The binder covered a largely nonpolar surface on the last helix and C-terminal tail of its target, and reached across to the target's N-terminus and a neighbouring loop. The target was a ribosomal protein L7Ae/L30e/S12e/Gadd45 domain-containing protein from Strongyloididae, and the binder was a 63-residue helical minibinder. All structures and binding outcomes here were predicted by computer, and none was measured.

Target sequence: MCDLDQACYIFLKRLKYLDNRQYCKNPSKAHAHPKFSIGVREIHRKILYSNIKIIFIANDINKDELLEKIHINFNLEEICKNKGIPFISCLSKKILAKIFKKSTIVSCISILSIEGAETEFESLLKIYKIYKPILEQINQNSLFP

Starting binder sequence: DYIVEEMVRMLEELIKAAKSNPELQAALRRLKRRVEEKEARGELTEETIEKIMEIIEALEKIQ

Here is the predicted structure of the unmutated complex.
């Protein structure tokens, strides 16, 4: 079992719970201050100008095919690296759809607010900070001179 | 070299543990293959071995 997937699941479930609670209390305020956005086109619109905290993409999505299909000419991973936005591949498109209660698949999520889920976010980041540099080191072949 | 053999065994265990993370699992399989190729050619340096052991230890802590 992957501890990263479990940490992502816990955080996303918590965030969806908080979003639902806010909608029940004050729908107008919830609409004005969304905690997350779903979809790659929303990420494209927001990545340069909005304060995105973290981005998740499903493990079973081909990132290159997704970007080609919507004709977006930018490297999402490179932009996230340059802006310091964690970019995490986790779970599956079906599991993400279930968490966010969508009838279709969910390929990616951008997180706009972590208020109320800070503990879960910190646990996730601890794992991410160990995981991501290791994966990059392996993929870049910098280990072998 | 017994150190390299043990390192390969540790990578195999991490690959099995990474079943639910295909990106990590694929990366670890590539790393294992490159280690085996370099060892076969006598090109695996002590510096590289130390770095790989640090990676293995870090991954074991978050498994």

Initially, binder L31, V35, K38, L44, T48 and I52 gathered around target F144 in the tail, while binder L24, I55, L59 and I62 lay along the target helix bearing I127, I130, Y131 and I134. Each variant was made from the current lead, at first the starting design, and compared with it. Swaps were carried forward only when a variant became the current lead.

The first variant, A17L, L24G and T48S, was predicted to weaken binding greatly. Binder L24 had rested on target Y131, T48 had hydrogen-bonded to the backbone of target L143, and A17 had only grazed target C2. No reliable pose emerged, so the new contacts were unknown, but glycine removes side-chain packing and may have destabilized the binder's second helix.

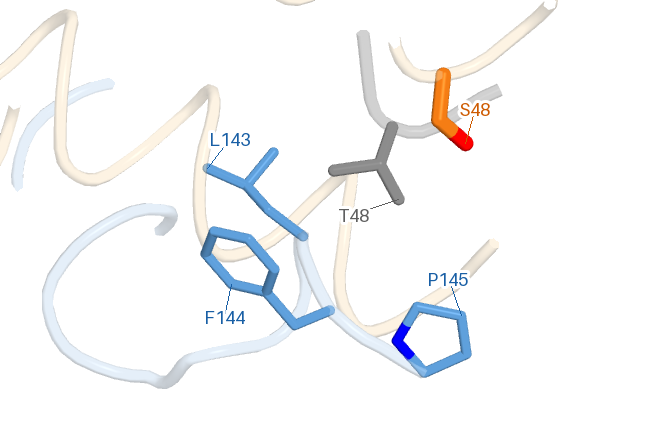
T48S laid onto the earlier pose, with the old side chain gray, the new one orange and target L143, F144 and P145 blue. In every panel, a dashed line is a polar contact in that particular model; only those that persist from model to model count as bonds in the text.

Combining L31F with I62A was predicted to be deleterious. Binder L31 had contacted target I138 and F144, and I62 had covered target I127 and I130. The variant could not be placed with confidence. Phenylalanine may have crowded the first site, or alanine underfilled the second.

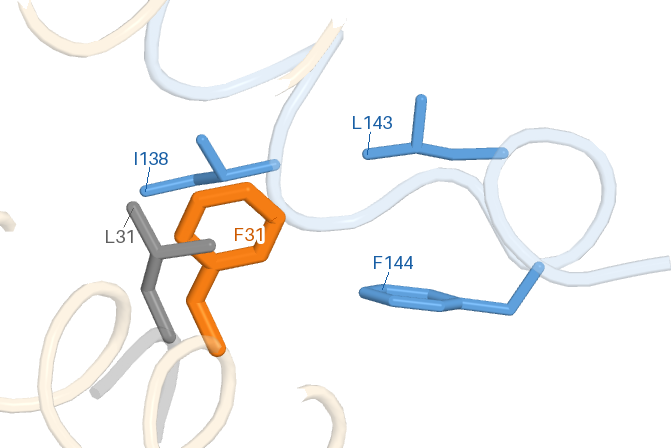
L31F beside target I138, L143 and F144.

With N21L and L31R, the design was less likely to bind, by the model. Binder N21 had made only glancing contacts, whereas L31 had occupied the nonpolar patch at target I138 and F144. Burying a charged arginine there would plausibly be costly, although the pose was too uncertain to show this.

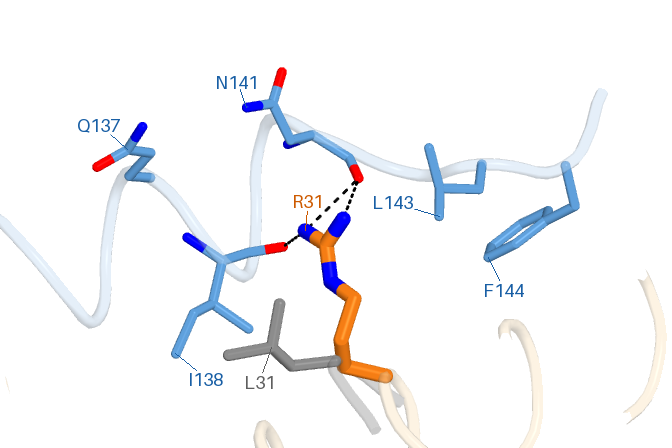
L31R among target Q137, I138, N141, L143 and F144.

The swaps L31I, T48G and I62V were predicted to weaken binding. They altered binder residues that had packed against target I138 and F144 at one end of the site and I127 and I130 at the other. Glycine in the binder's third helix was a possible liability, but without a dependable pose no swap could be singled out.

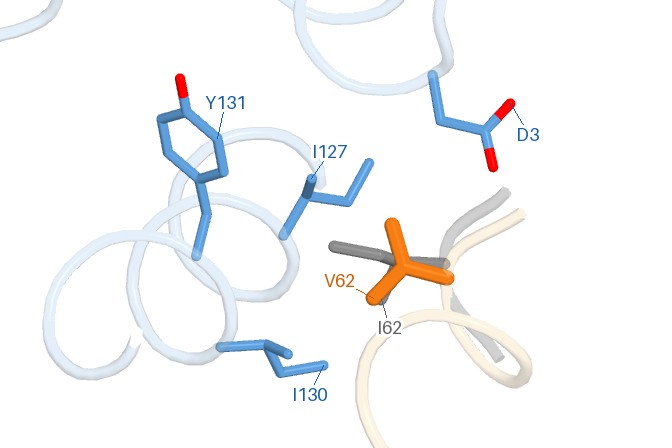
I62V near target D3, I127, I130 and Y131.

Pairing L24M with I55W was predicted to strengthen binding, and this variant became the current lead. Binder M24 kept leucine's contact with target Y131 and also reached L135. Where I55 had touched target I134 and L143, W55 additionally covered Q137 and I138, and binder A27 came against target I138. The flexible methionine and broad indole ring probably filled this surface more completely, though their contributions were not separated.

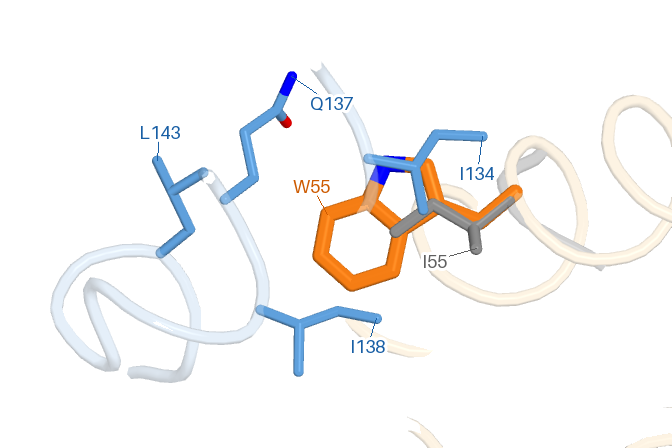
I55W with target I134, Q137, I138 and L143.

A variant bearing W55I and A58K was predicted to be deleterious. Binder I55 retained target Q137 and I138 but lost I134 and L143. K58, replacing an alanine that scarcely reached the target, lay against target I134 and hydrogen-bonded to Q137. These additions apparently did not make up for the missing ring.

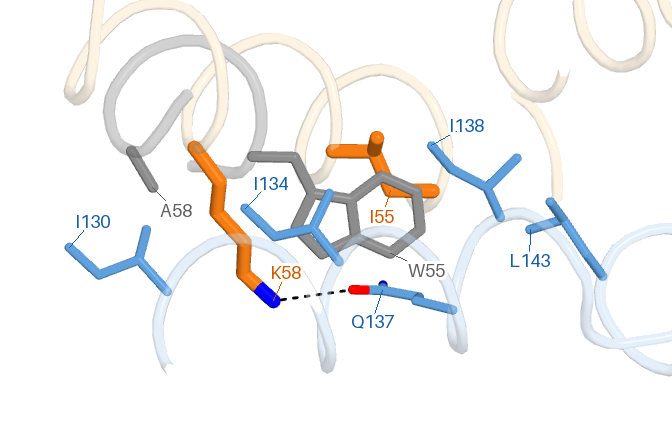
W55I and A58K alongside target I130, I134, Q137, I138 and L143.

Together, M24Q, A58K and I62Y made binding less likely in the model. Binder Q24 kept target Y131 and L135 and added M1, K58 reached target I134, and Y62 still met target I127 and I130. However, binder E23 and A27 lost their contacts with target L135 and I138, respectively. A polar amide may have suited the nonpolar site less well than methionine, or tyrosine may have been too bulky.

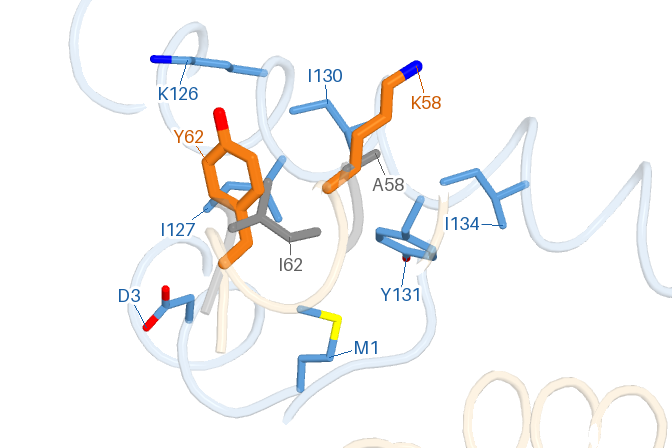
I62Y and A58K near target D3, I127, I130, Y131 and I134.

Introducing L44D and I62E was predicted to be strongly deleterious. In the current lead, binder loop residue L44 only brushed target F144, while I62 sat on target I127 and I130. No trustworthy pose was obtained. Both swaps put carboxylates near nonpolar side chains, where shedding their water would probably be unfavorable.

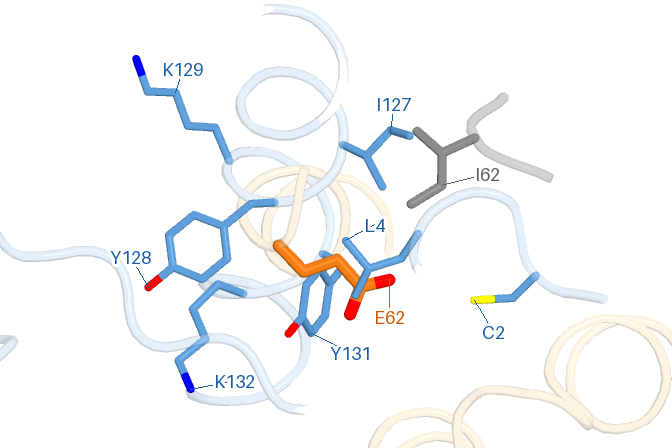
I62E laid onto the earlier pose, near target C2, L4, I127, Y131 and K132.

The combination S20G, K38Y and Q63L was predicted to strengthen binding greatly and became the current lead. Binder G20 gave up serine's hydrogen bond to the backbone of target C2 but kept its own backbone bond to target N59. Y38 stayed on target F144 and added a hydrogen bond to the P145 backbone, while L63 grazed target C2 instead of D3. Elsewhere, binder N21 settled against target N59, E23 formed a salt bridge with target K132, and I62 made a backbone hydrogen bond with target D3, although M24 and A27 lost target L135 and I138. Glycine may have let the loop reseat, but its effect was not isolated.

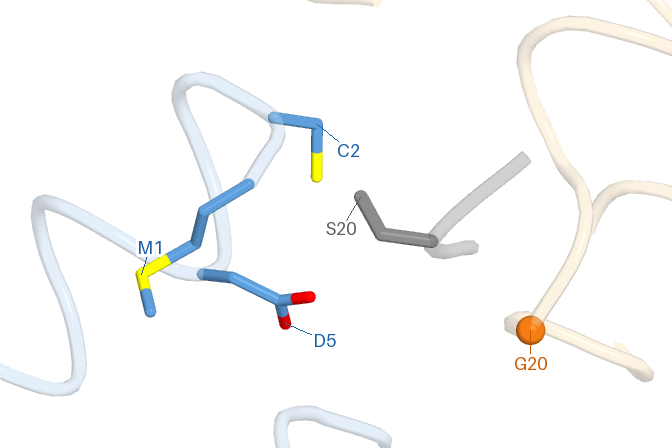
S20G beside target M1, C2 and D5.

For R34H, Y38K and W55I, the prediction was much weaker binding. Binder H34 preserved arginine's contacts with target N141 and F144, but K38 lost the bond to target P145, and I55 no longer reached target Q137 or I138. The salt bridge from binder E23 also disappeared. Reduced coverage of the target helix was a plausible cause.

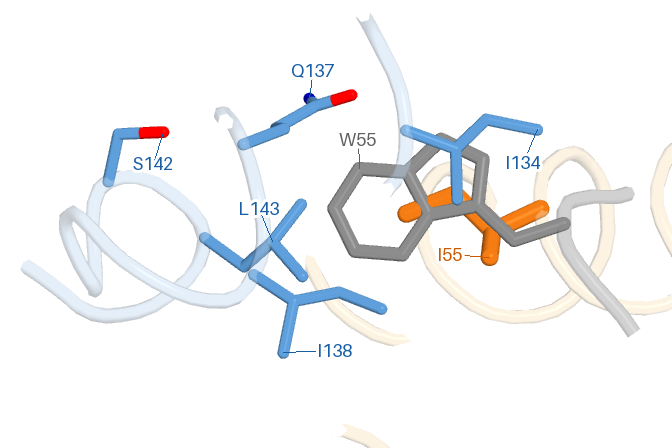
W55I among target I134, Q137, I138, S142 and L143.

The set R34M, Y38K and A58K was predicted to be neutral and was not carried forward. Binder M34 and K38 remained against target F144 without the former hydrogen bonds to N141 and P145, and binder K58 gained target I134. Those bonds therefore seemed dispensable, unless the new packing compensated. This also suggested that Y38K alone did not explain the preceding variant's decline.

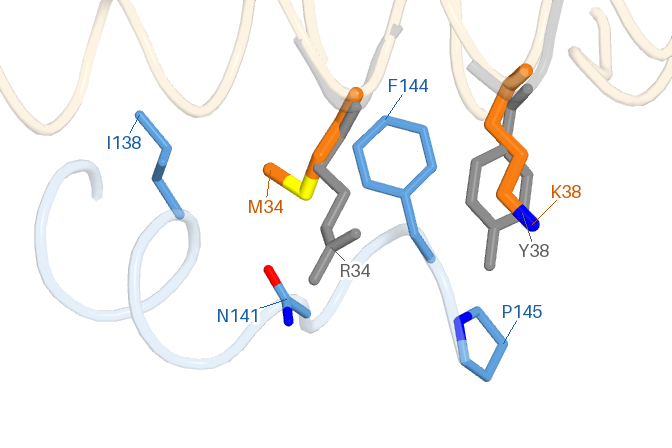
R34M and Y38K with target I138, N141, F144 and P145.

With N21H, E23D and I62V, the design was more likely to bind, by the model, and became the current lead. Binder N21 had packed only against target N59, whereas H21 also met C2, L4 and D5 and hydrogen-bonded to D5 and N59. The shorter binder D23 gave up target K132 and L135 but avoided the like charge of target E77. Binder V62 kept target I127 and I130 and extended its backbone hydrogen bonding from target D3 to L4 as well. Histidine, able both to pack and to hydrogen-bond, plausibly suited this mixed surface, though any of the swaps could have contributed.

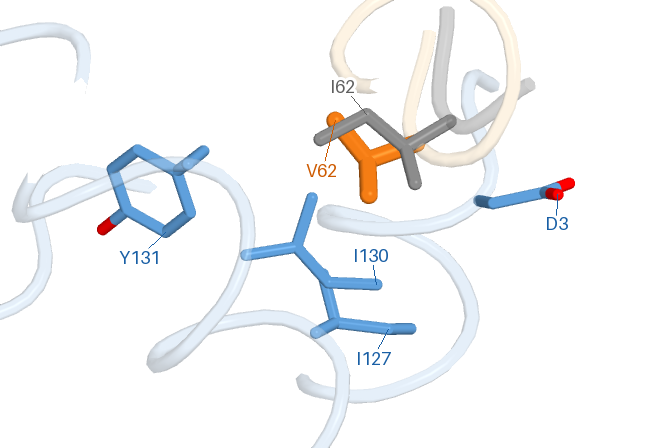
I62V beside target D3, I127, I130 and Y131.

Applying M24L, K51W and V62Y was predicted to weaken binding sharply. Binder L24 lost target L135, and W51 touched only target L143, as lysine had. Y62 added packing against target D3 but lost the backbone bond to L4, a residue that binder H21 also ceased to touch. The bulky tyrosine may have displaced the target's N-terminus, outweighing new hydrogen bonds elsewhere.

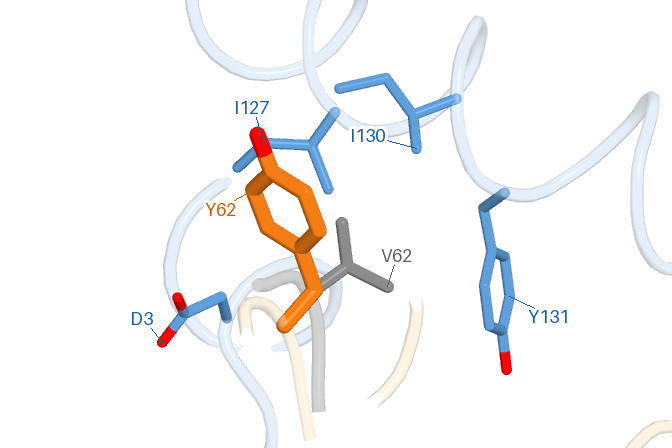
V62Y with target D3, I127, I130 and Y131.

The variant with L28E, L31M and Y38E was predicted to be deleterious. Binder L28 had been marginal to the interface, and E28 made no persistent contact. M31 held target I138 but lost F144, while E38 stayed on target F144 without the bond to P145. Poorer nonpolar cover around that phenylalanine was a reasonable explanation.

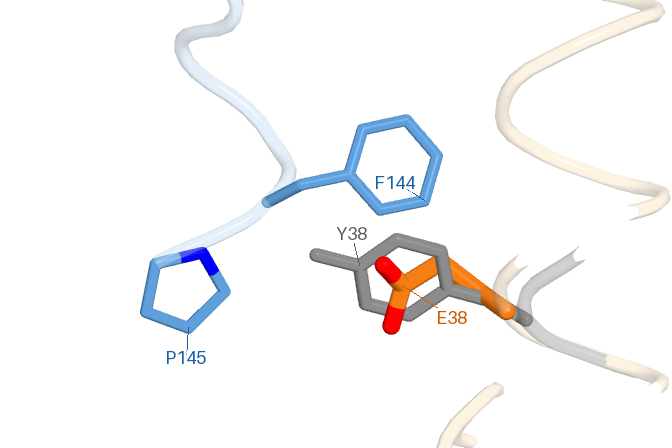
Y38E next to target F144 and P145.

After D23E, M24L and W55M, the model rated binding far less likely. Binder E23 regained target L135 but again brought a negative charge near target E77. L24 lost target L135, and M55 kept target I134 and I138 but not Q137 or L143. Binder H21 also lost its bond to target D5 and its packing with L4 and N59. Repulsion and thinner packing may have acted together.

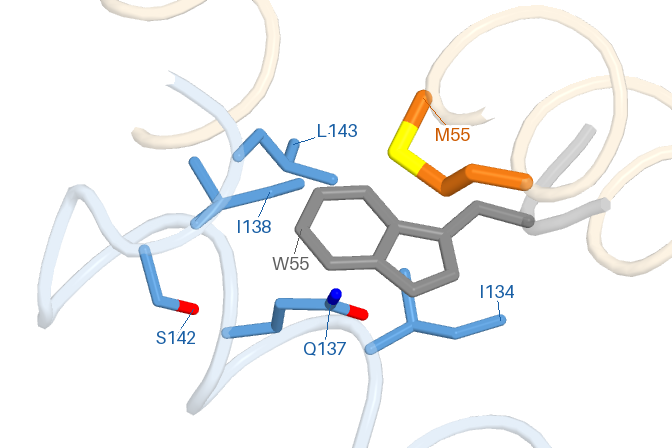
W55M near target I134, Q137, I138, S142 and L143.

The swaps H21M, Y38K and T48S were predicted to be highly deleterious. Binder H21 had bridged target D5 and N59, while Y38 and T48 had held the target's tail. The new pose was unresolved, but methionine cannot reproduce histidine's hydrogen bonds, and serine lacks a methyl group that may have aided packing against target L143 and F144.

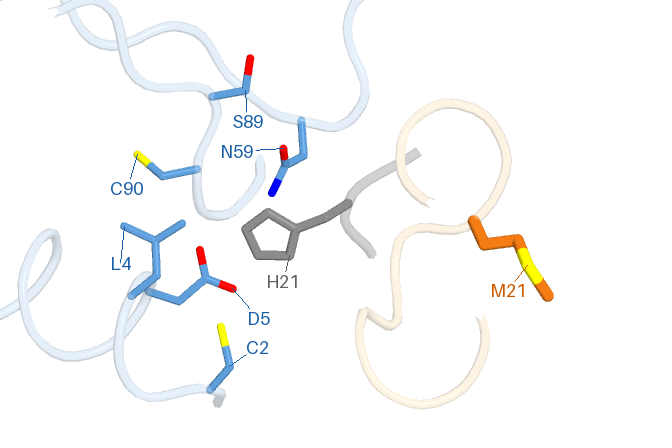
H21M laid onto the earlier pose, with target C2, L4, D5, N59, S89 and C90.

For G20S, D23E and R34K, weaker binding was predicted. Binder S20 added a hydrogen bond to target D5, and K34 lay on target F144 as arginine had. E23 touched target L135 but once more approached E77. That repulsion, or a less flexible loop, may have been responsible, though the contacts gave no clear answer.

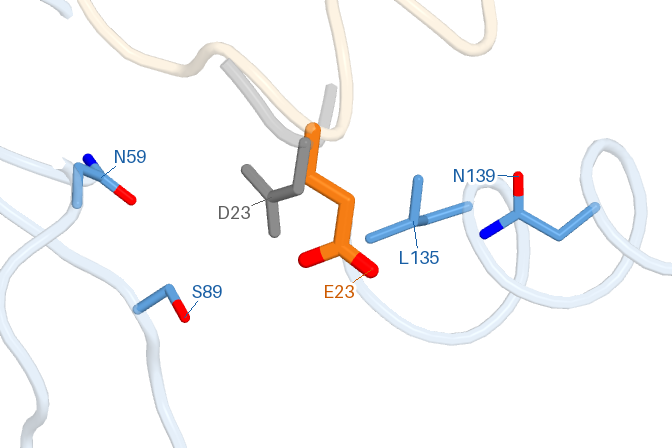
D23E among target N59, S89, L135 and N139.

Combining G20S, W55I and A58K left the design much less likely to bind, by the model. Binder S20 kept the backbone bond to target N59 and K58 reached target I134, but I55 lost target Q137 and I138. Binder H21 also disengaged from target N59, and Y38 lost its bond to target P145, suggesting that both ends of the interface had shifted.

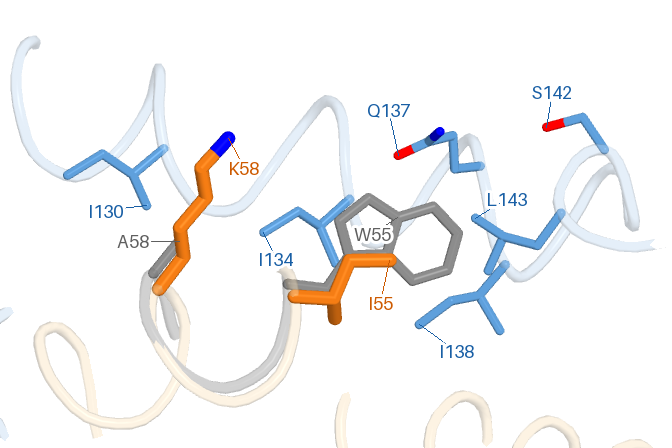
W55I and A58K with target I130, I134, Q137, I138 and L143.

A variant carrying W55I, A58K and V62I was predicted to weaken binding. Binder I55 lost target I134 and Q137, although K58 picked up the former. I62 gained target Y131 but lost the backbone bond to L4, and binder H21, Y38 and T48 each shed contact. Again, lysine at a nearby position seemed unable to stand in for tryptophan.

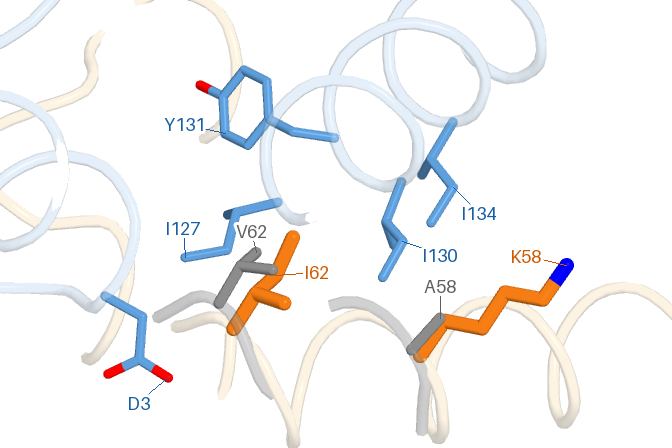
V62I and A58K beside target D3, I127, I130, Y131 and I134.

The best design overall carried S20G, N21H, E23D, L24M, K38Y, I55W, I62V and Q63L. It was predicted to be far more likely to bind than the starting design, and its interface was modelled with confidence.

Final binder sequence: DYIVEEMVRMLEELIKAAKGHPDMQAALRRLKRRVEEYEARGELTEETIEKIMEWIEALEKVL

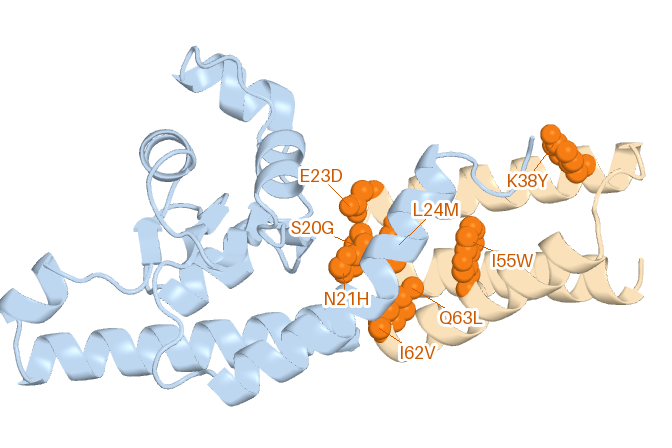
The whole final complex, with the target pale blue, the binder pale orange and side chains that differ from the start as orange spheres.

For this target, the predictions favored broad nonpolar coverage of the last helix and tail, with hydrogen bonds toward the N-terminus. Because swaps always came in groups, the preferences at single positions remained inferences. Along the target helix, the model favored tryptophan at binder position 55, spanning target I134, Q137, I138 and L143, and every variant that replaced it fared worse. Methionine was preferred at binder position 24, against target Y131 and L135. Around target F144, the favored binder residues were L31, T48 and Y38, although lysine at 38 was tolerated in one combination.

Near the target's N-terminus, the predictions favored a binder loop with glycine at 20 and a hydrogen-bonding histidine at 21, followed by a short aspartate at 23 that stayed clear of target E77. Binder position 62 was best served by a modest branched side chain on target I127 and I130, with valine favored in the company of H21 and D23. The predictions disfavored variants with glycine at helical binder positions 24 or 48, any tested replacement of L31, charge at the nonpolar sites of 31 or 62, a very small or bulky residue at 62, or a smaller side chain in place of W55.